Designing a nanobody against a bacterial DUF4298 protein

An asparagine in a short loop between helices is the landmark of this site on the target, a bacterial DUF4298 domain-containing protein. The binder is a 122-residue nanobody, numbered sequentially rather than by an antibody scheme. All structures and outcomes here are computed, not measured, and may be mistaken.

Target sequence: MKATLTIEEFPIIRDALKREMALLEAKLQLIKEEVNGFEKRFNMSSSKFIQDFEQGILGDDQAFFEWWGLVRGAIKLEEKMSKIKAVLSS

Starting nanobody: QVQLQESGGGLVQAGGSLRLSCAVSGSIFRTHAIGWYRQAPGKQREFVASIRDDGNTNYRDSVKGRFTISRDNAKNTVYLQMNSLKPEDTAVYYCNAHKVGGSITGPPEDYWGQGTQVTVSS

Modelled complex:
Amino acid sequence: MKATLTIEEFPIIRDALKREMALLEAKLQLIKEEVNGFEKRFNMSSSKFIQDFEQGILGDDQAFFEWWGLVRGAIKLEEKMSKIKAVLSS
Amino acid sequence: QVQLQESGGGLVQAGGSLRLSCAVSGSIFRTHAIGWYRQAPGKQREFVASIRDDGNTNYRDSVKGRFTISRDNAKNTVYLQMNSLKPEDTAVYYCNAHKVGGSITGPPEDYWGQGTQVTVSS
Repeated sequence: MKATLTIEEFPIIRDALKREMALLEAKLQLIKEEVNGFEKRFNMSSSKFIQDFEQGILGDDQAFFEWWGLVRGAIKLEEKMSKIKAVLSS
Repeated sequence: QVQLQESGGGLVQAGGSLRLSCAVSGSIFRTHAIGWYRQAPGKQREFVASIRDDGNTNYRDSVKGRFTISRDNAKNTVYLQMNSLKPEDTAVYYCNAHKVGGSITGPPEDYWGQGTQVTVSS
């Protein structure tokens, strides 16, 4: 059996990661509110949009580049949050 | 088991009309936006039109004014009325259902029909 140090043994780091997680959750919620307008306007979920847009299936609309940037930003935020969550659970 | 079954394709002369139908499994009819994509030989698939359960519609610019998407909630069926058809509308038309309100970052939850051929002769 391998001894594993847990995040609970480093309270300053654990608290900093919890604060960072709360900030990232707030940013993600703001992105979700912004993309909601695009999803209603174009009758399409963002997950379908990103797939279809990046494959060139959709026509041209200037709003698609803004929507694309928001969805890509959300993906990056969720990747970072996943890494922090894994550390906090260890 | 989820099923999408297209019908109504065929051969028509330019200027003519066709109505496509997509019969949709009742389990997804109200939770998914239902729509049409098309793919001509040697070309990339493209979006045509979609409709939500609330009746909200979206169209590709090149078909606006000629195509109309509608739904019959009693029959779990979506229709694409295609008027003023042109040779460039020749394609296999696919019905698609994609779940609305899902995660913005996960893979899409969608289903595809087998397609119906539409051929518009000059």

That asparagine, target Asn43, initially meets the binder's CDR2 loop. CDR3 reaches across the neighboring helices, while framework residues lie against target Asp52, Gln55, Ile57 and Leu58. Each candidate adds mutations to the template, meaning the best nanobody so far, and is compared with it.

What happens on changing Ser50 to Thr in CDR2 and Asp110 to Tyr in CDR3?

Result: Predicted binding is reduced, and the template stays. Ser50 hydrogen-bonds to target Asn43, and Asp110 forms a salt bridge with target Lys48. The candidate has no reliable pose, so losing the charge pair is only a possible cause, inseparable from the added methyl at position 50.

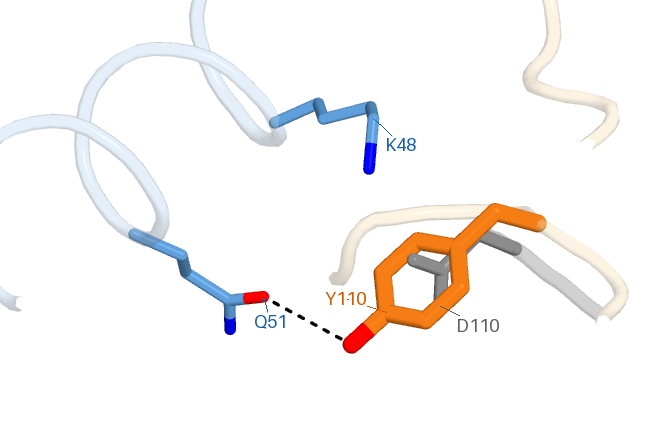
Asp110 to Tyr beside target Lys48 and Gln51, with the old side chain gray, the new one orange and target residues blue. Only one of the repeated predictions is pictured each time, with dashes for its possible hydrogen bonds; some don't hold up in repeat predictions, and the text doesn't count them.

How does Pro108 to Lys in CDR3 fare?

Result: The modelled interaction gets much weaker. Pro108 rests against target Ser47, Lys48 and Gln51, whereas the lysine version cannot be placed with confidence. Lysine may both loosen the loop and bring an unwelcome positive charge toward Lys48.

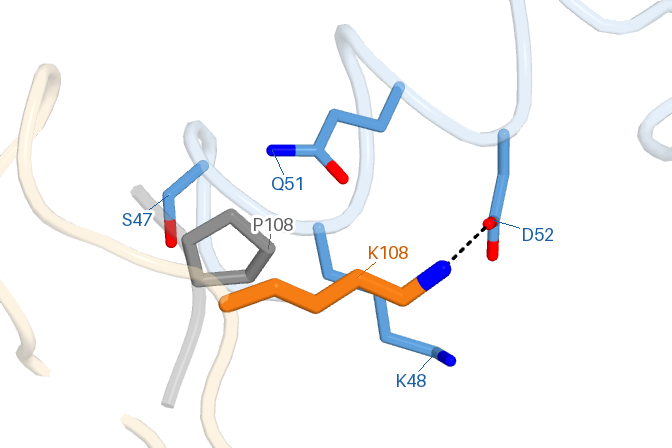
Pro108 to Lys near target Ser47, Lys48, Gln51 and Asp52.

What does Val100 to Leu do in CDR3?

Result: Predicted binding is improved, and this becomes the template. Valine has no consistent target contact, but the longer leucine reaches target Met44. That hydrophobic contact appears to outweigh the loss of hydrogen bonds from binder Ser50 to target Asn43 and from binder Asn56 to the target Lys40 backbone.

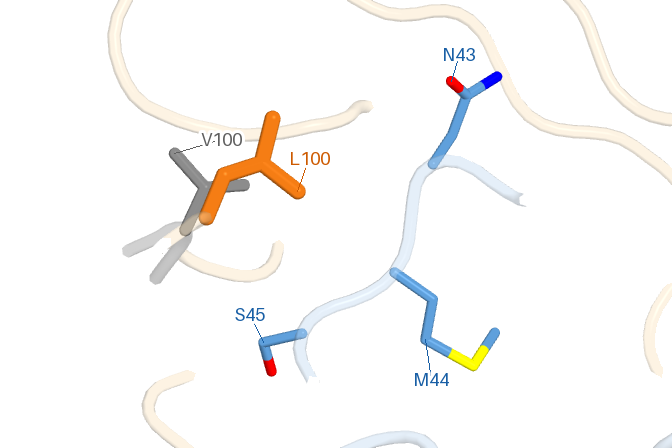
Val100 to Leu beside target Asn43, Met44 and Ser45.

What about Ile104 to Asn, further along CDR3?

Result: The mutation is computed to be strongly unfavorable. Ile104 nestles among target Lys32, Val35, Ser46, Val71 and Ala74. With asparagine, no dependable pose emerges. It is similar in size, but its amide is probably a poor match for this largely nonpolar patch.

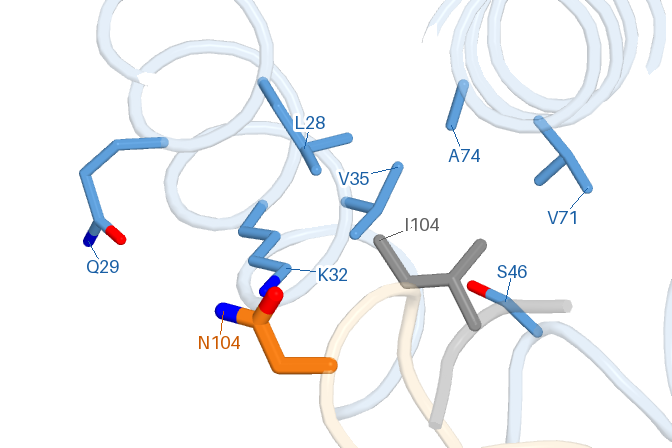
Ile104 to Asn, overlaid on the template's pose, near target Lys32, Val35, Val71 and Ala74.

How do Ile104 to Phe and Pro108 to Ala work together in CDR3?

Result: Predicted binding is reduced, so neither is kept. Phenylalanine touches the same target residues as isoleucine, while alanine retains target Lys48 but gives up Ser47 and Gln51. Binder Thr105 also stops packing against target Ala74 and Glu78. Either the bulkier ring or the missing proline could be shifting the loop.

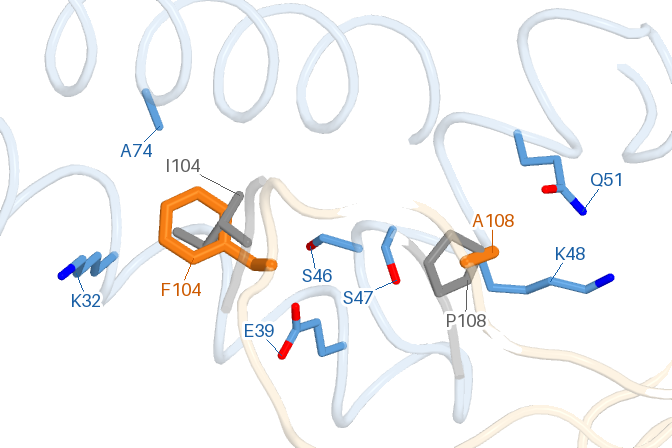
Ile104 to Phe and Pro108 to Ala, with target Lys32, Ser47, Lys48, Gln51 and Ala74.

What follows from Ser50 to Asp in CDR2 with Ser103 to Gly in CDR3?

Result: The modelled interaction is far weaker, and the pose is uncertain. In the template, Ser50 only grazes target Phe42 and Asn43, and Ser103 brushes target Ser47. Such light contacts do not explain the loss, though a partly buried charge or a floppier loop might.

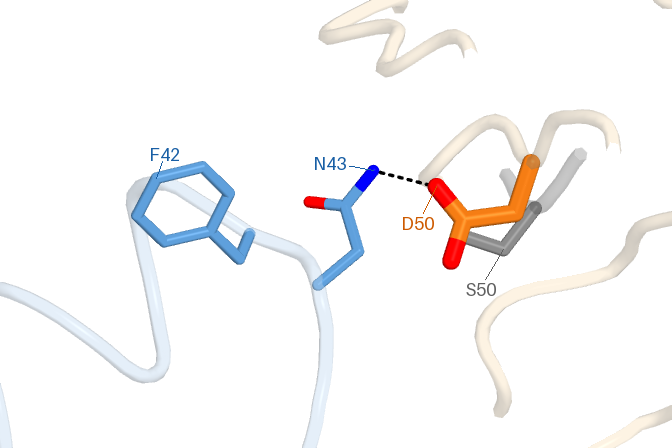
Ser50 to Asp beside target Phe42 and Asn43.

What if CDR2 takes both Ser50 to Tyr and Ile51 to Tyr?

Result: Predicted binding is greatly reduced. Both original residues sit at the fringe of target Asn43, with Ser50 also near Phe42, and the candidate yields no trustworthy pose. The large rings may crowd the interface or disturb the nanobody's own fold.

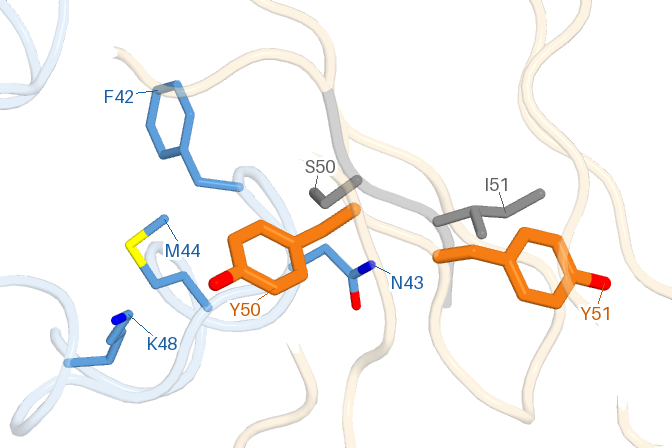
Ser50 to Tyr and Ile51 to Tyr near target Phe42, Asn43, Met44 and Lys48.

How does CDR3 respond to Ile104 to His plus Pro107 to Lys?

Result: The pair is computed to be highly unfavorable. Ile104 occupies the patch around target Val35 and Val71, while Pro107 hardly meets target Ser47; their replacements cannot be located reliably. A polar residue at 104 is a plausible cause, as with asparagine, but removing the proline may also matter.

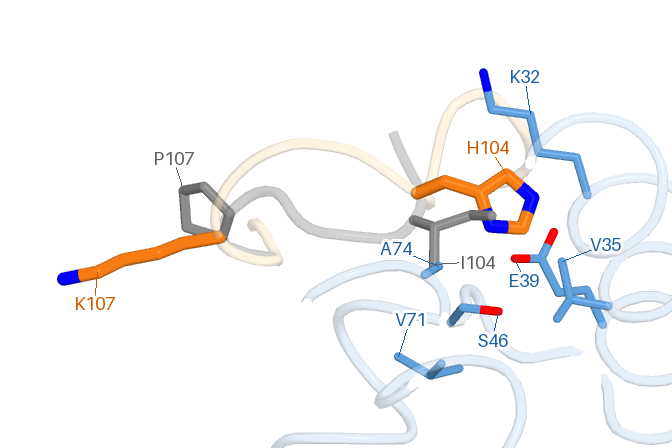
Ile104 to His and Pro107 to Lys, overlaid on the template's pose, with target Lys32, Val35, Val71 and Ala74.

What comes of Ile51 to Leu in CDR2 and Lys99 to Gly in CDR3?

Result: Predicted binding falls sharply, leaving no convincing pose. Ile51 and Lys99 make only glancing contact with target Asn43 and Ser45, respectively, so the interface offers little explanation. One or both may help hold the loops in shape.

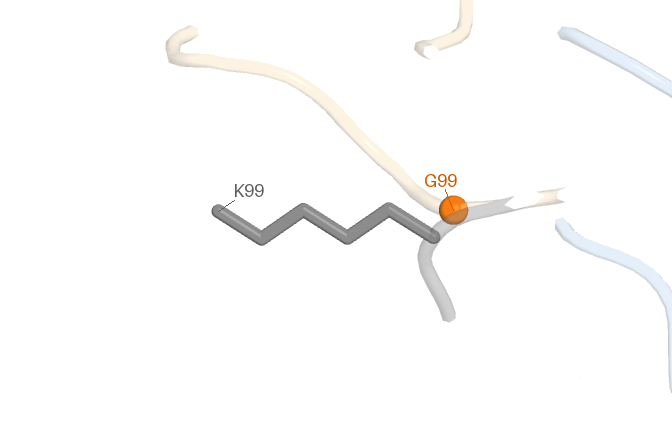
Lys99 to Gly, overlaid on the template's pose, with no target residue near enough to draw.

And Arg52 to Ile in CDR2 together with Lys99 to Gln in CDR3?

Result: Predicted binding is essentially unchanged, and the template stays. Arg52 lies against target Lys40 and hydrogen-bonds to its backbone, whereas isoleucine leans on target Asn43, perhaps an even trade. Gln99, like the lysine, scarcely reaches target Ser45. Neither positive charge seems indispensable here.

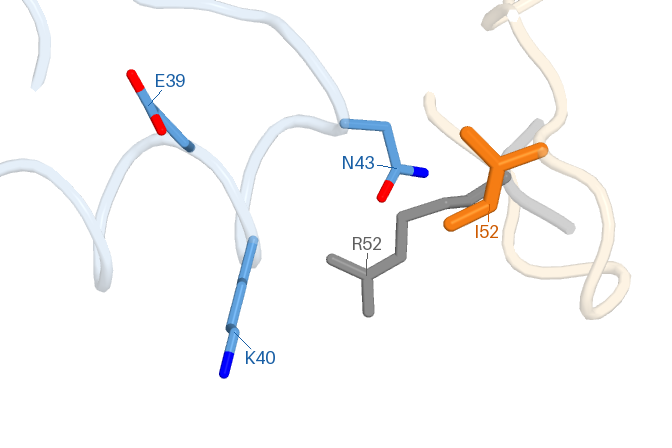
Arg52 to Ile near target Glu39, Lys40 and Asn43.

What is the effect of Ala33 to Val in CDR1 with Asp110 to Gln in CDR3?

Result: The modelled interaction gets stronger, and both mutations join the template. Valine packs against target Asn43, which alanine only skims. Glutamine replaces the salt bridge to target Lys48 with hydrogen bonds to Lys48 and Gln51. Binder Tyr37 gains packing and a hydrogen bond with Lys48, and binder Arg52 now bonds to Asn43. Better filling and a wider polar network may both help, but their shares are unknown.

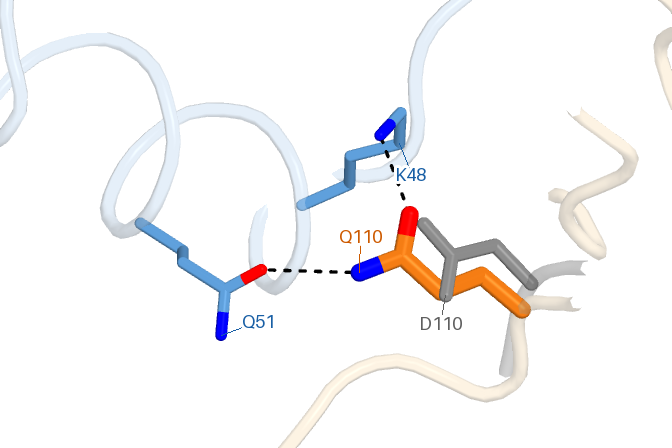
Asp110 to Gln beside target Lys48 and Gln51.

Where do Thr57 to Gln in CDR2 and Leu100 to Glu in CDR3 lead?

Result: Predicted binding is reduced. Position 57 stays marginal to target Asn43, but glutamate loses leucine's packing on target Asn43 and Met44, the likeliest cause. Binder Tyr37 and Ile104 also lose packing on target Lys48 and Lys32, respectively. Meanwhile binder Gln110 settles against Lys48, and binder Asn58 moves its hydrogen bond from the backbone of target Arg41 to that of Phe42.

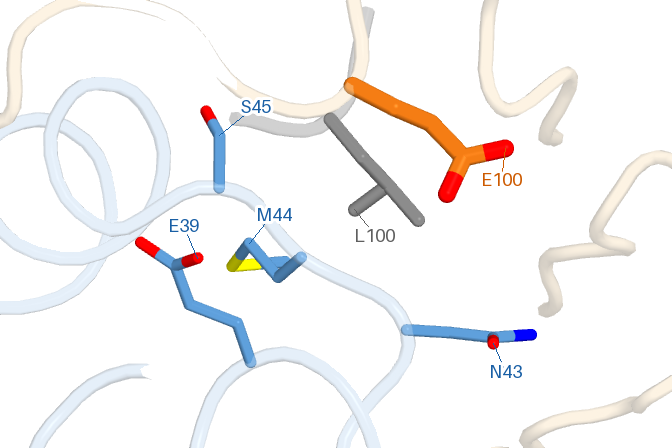
Leu100 to Glu near target Glu39, Asn43, Met44 and Ser45.

How about Thr57 to Asn in CDR2 with Pro108 to Asp in CDR3?

Result: This candidate is computed to be very unfavorable. Position 57 again hardly engages target Asn43. Aspartate keeps contact with target Lys48 and adds hydrogen bonds to Ser45 and Ser47, but proline's packing on Ser47 and Gln51 disappears, as does binder Gln110's bond to Gln51. New hydrogen bonds apparently need not repay the loss of a snug, rigid ring.

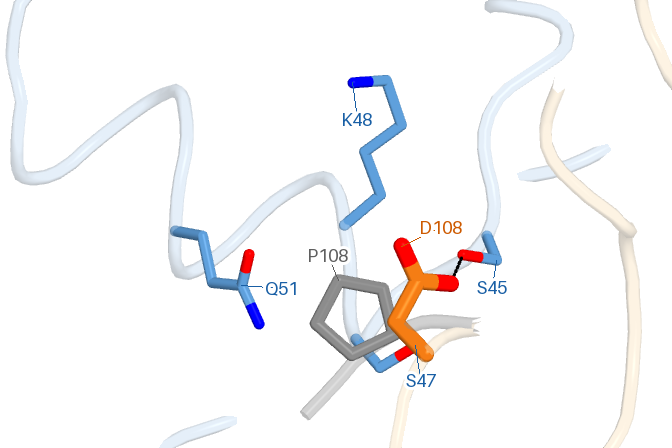
Pro108 to Asp among target Ser45, Ser47, Lys48 and Gln51.

What do Ile104 to His and Pro107 to Lys do now that the template carries Val33 and Gln110?

Result: The modelled interaction again gets much weaker, with no reliable pose. Here Ile104 contacts target Lys32, Val35, Val71 and Ala74, and Pro107 just brushes target Ser47. The gains elsewhere do not seem to buffer this pair of mutations.

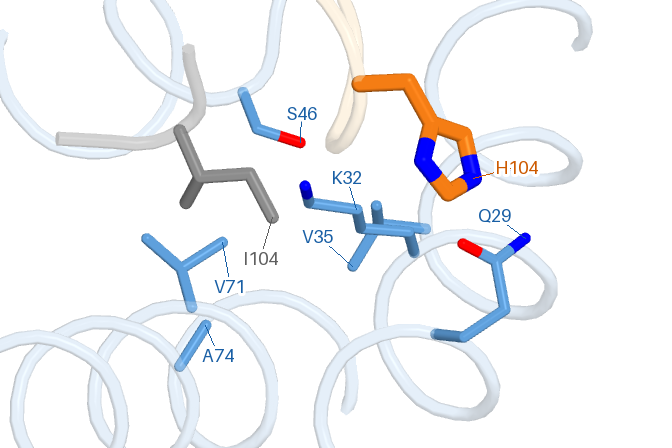
Ile104 to His, overlaid on the template's pose, near target Lys32, Val35, Val71 and Ala74.

What happens in CDR2 with Ser50 to Asn and Asn58 to Phe?

Result: Predicted binding is improved, and both are carried forward. Where serine makes only faint contact, Asn50 hydrogen-bonds to the backbones of target Phe42 and Asn43 and to the Asn43 side chain, and packs against that residue. Phe58 gives up a hydrogen bond to the target Arg41 backbone, keeps contact with Phe42 and reaches Phe64, forming an aromatic cluster. Binder Phe47 gains contact with target Met44, while binder Arg52 and Asn56 lose side-chain hydrogen bonds to Asn43.

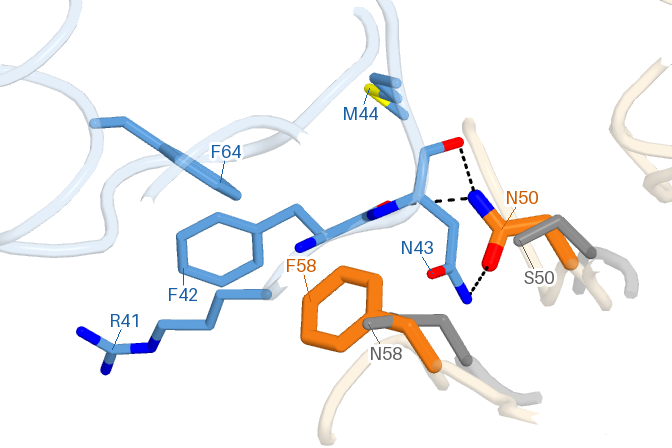
Ser50 to Asn and Asn58 to Phe with target Arg41, Phe42, Asn43, Met44 and Phe64.

What does Asn50 to Ser do while Phe58 stays in place?

Result: The reversal is computed to be unfavorable, so Asn50 remains. Serine still hydrogen-bonds to target Asn43, but the backbone bonds and packing vanish, along with binder Phe47's contact with target Met44. This isolates a contribution from Asn50, probably because its longer amide can both donate and accept bonds along the target loop. The separate worth of Phe58 remains unsettled.

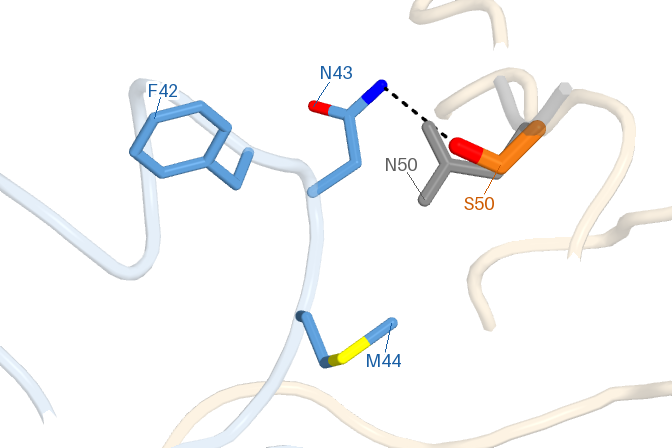
Asn50 to Ser beside target Phe42, Asn43 and Met44.

The best design overall carries Ala33 to Val, Ser50 to Asn, Asn58 to Phe, Val100 to Leu and Asp110 to Gln. Its predicted binding is greatly improved over the start, and its interface is modelled with confidence.

Final nanobody: QVQLQESGGGLVQAGGSLRLSCAVSGSIFRTHVIGWYRQAPGKQREFVANIRDDGNTFYRDSVKGRFTISRDNAKNTVYLQMNSLKPEDTAVYYCNAHKLGGSITGPPEQYWGQGTQVTVSS

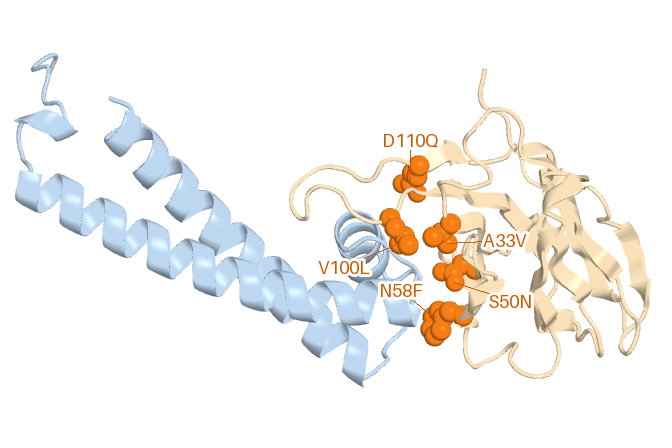
The whole final complex, with the target pale blue, the binder pale orange and the side chains that differ from the start as orange spheres.

So what does this target want from a binder? In CDR3, the predictions favor nonpolar side chains of well-matched shape: leucine at 100 against target Met44, isoleucine at 104 by target Val71 and Ala74, and proline at 108 against target Ser47, Lys48 and Gln51. They also favor asparagine at 50 to pair with target Asn43 and the adjoining backbone. Valine at 33 beside Asn43, phenylalanine at 58 against target Phe42 and Phe64, and glutamine at 110 bridging Lys48 and Gln51 look useful too, though each is supported only as part of a pair.

Other binder residues carry the modelled interface without being varied. Framework Tyr37, Gln44 and Phe47 surround target Ile57, His98 meets target Met44, Ser45 and Lys48, and Thr105 hydrogen-bonds to target Glu78.

The predictions argue against polar residues at 104 and charges at 108. Less firmly, since the evidence comes from paired mutations, they discourage glutamate at 100, aspartate or tyrosine at 50, replacing Ile51, and adding glycines to CDR3, even where the original residue has little contact with the target.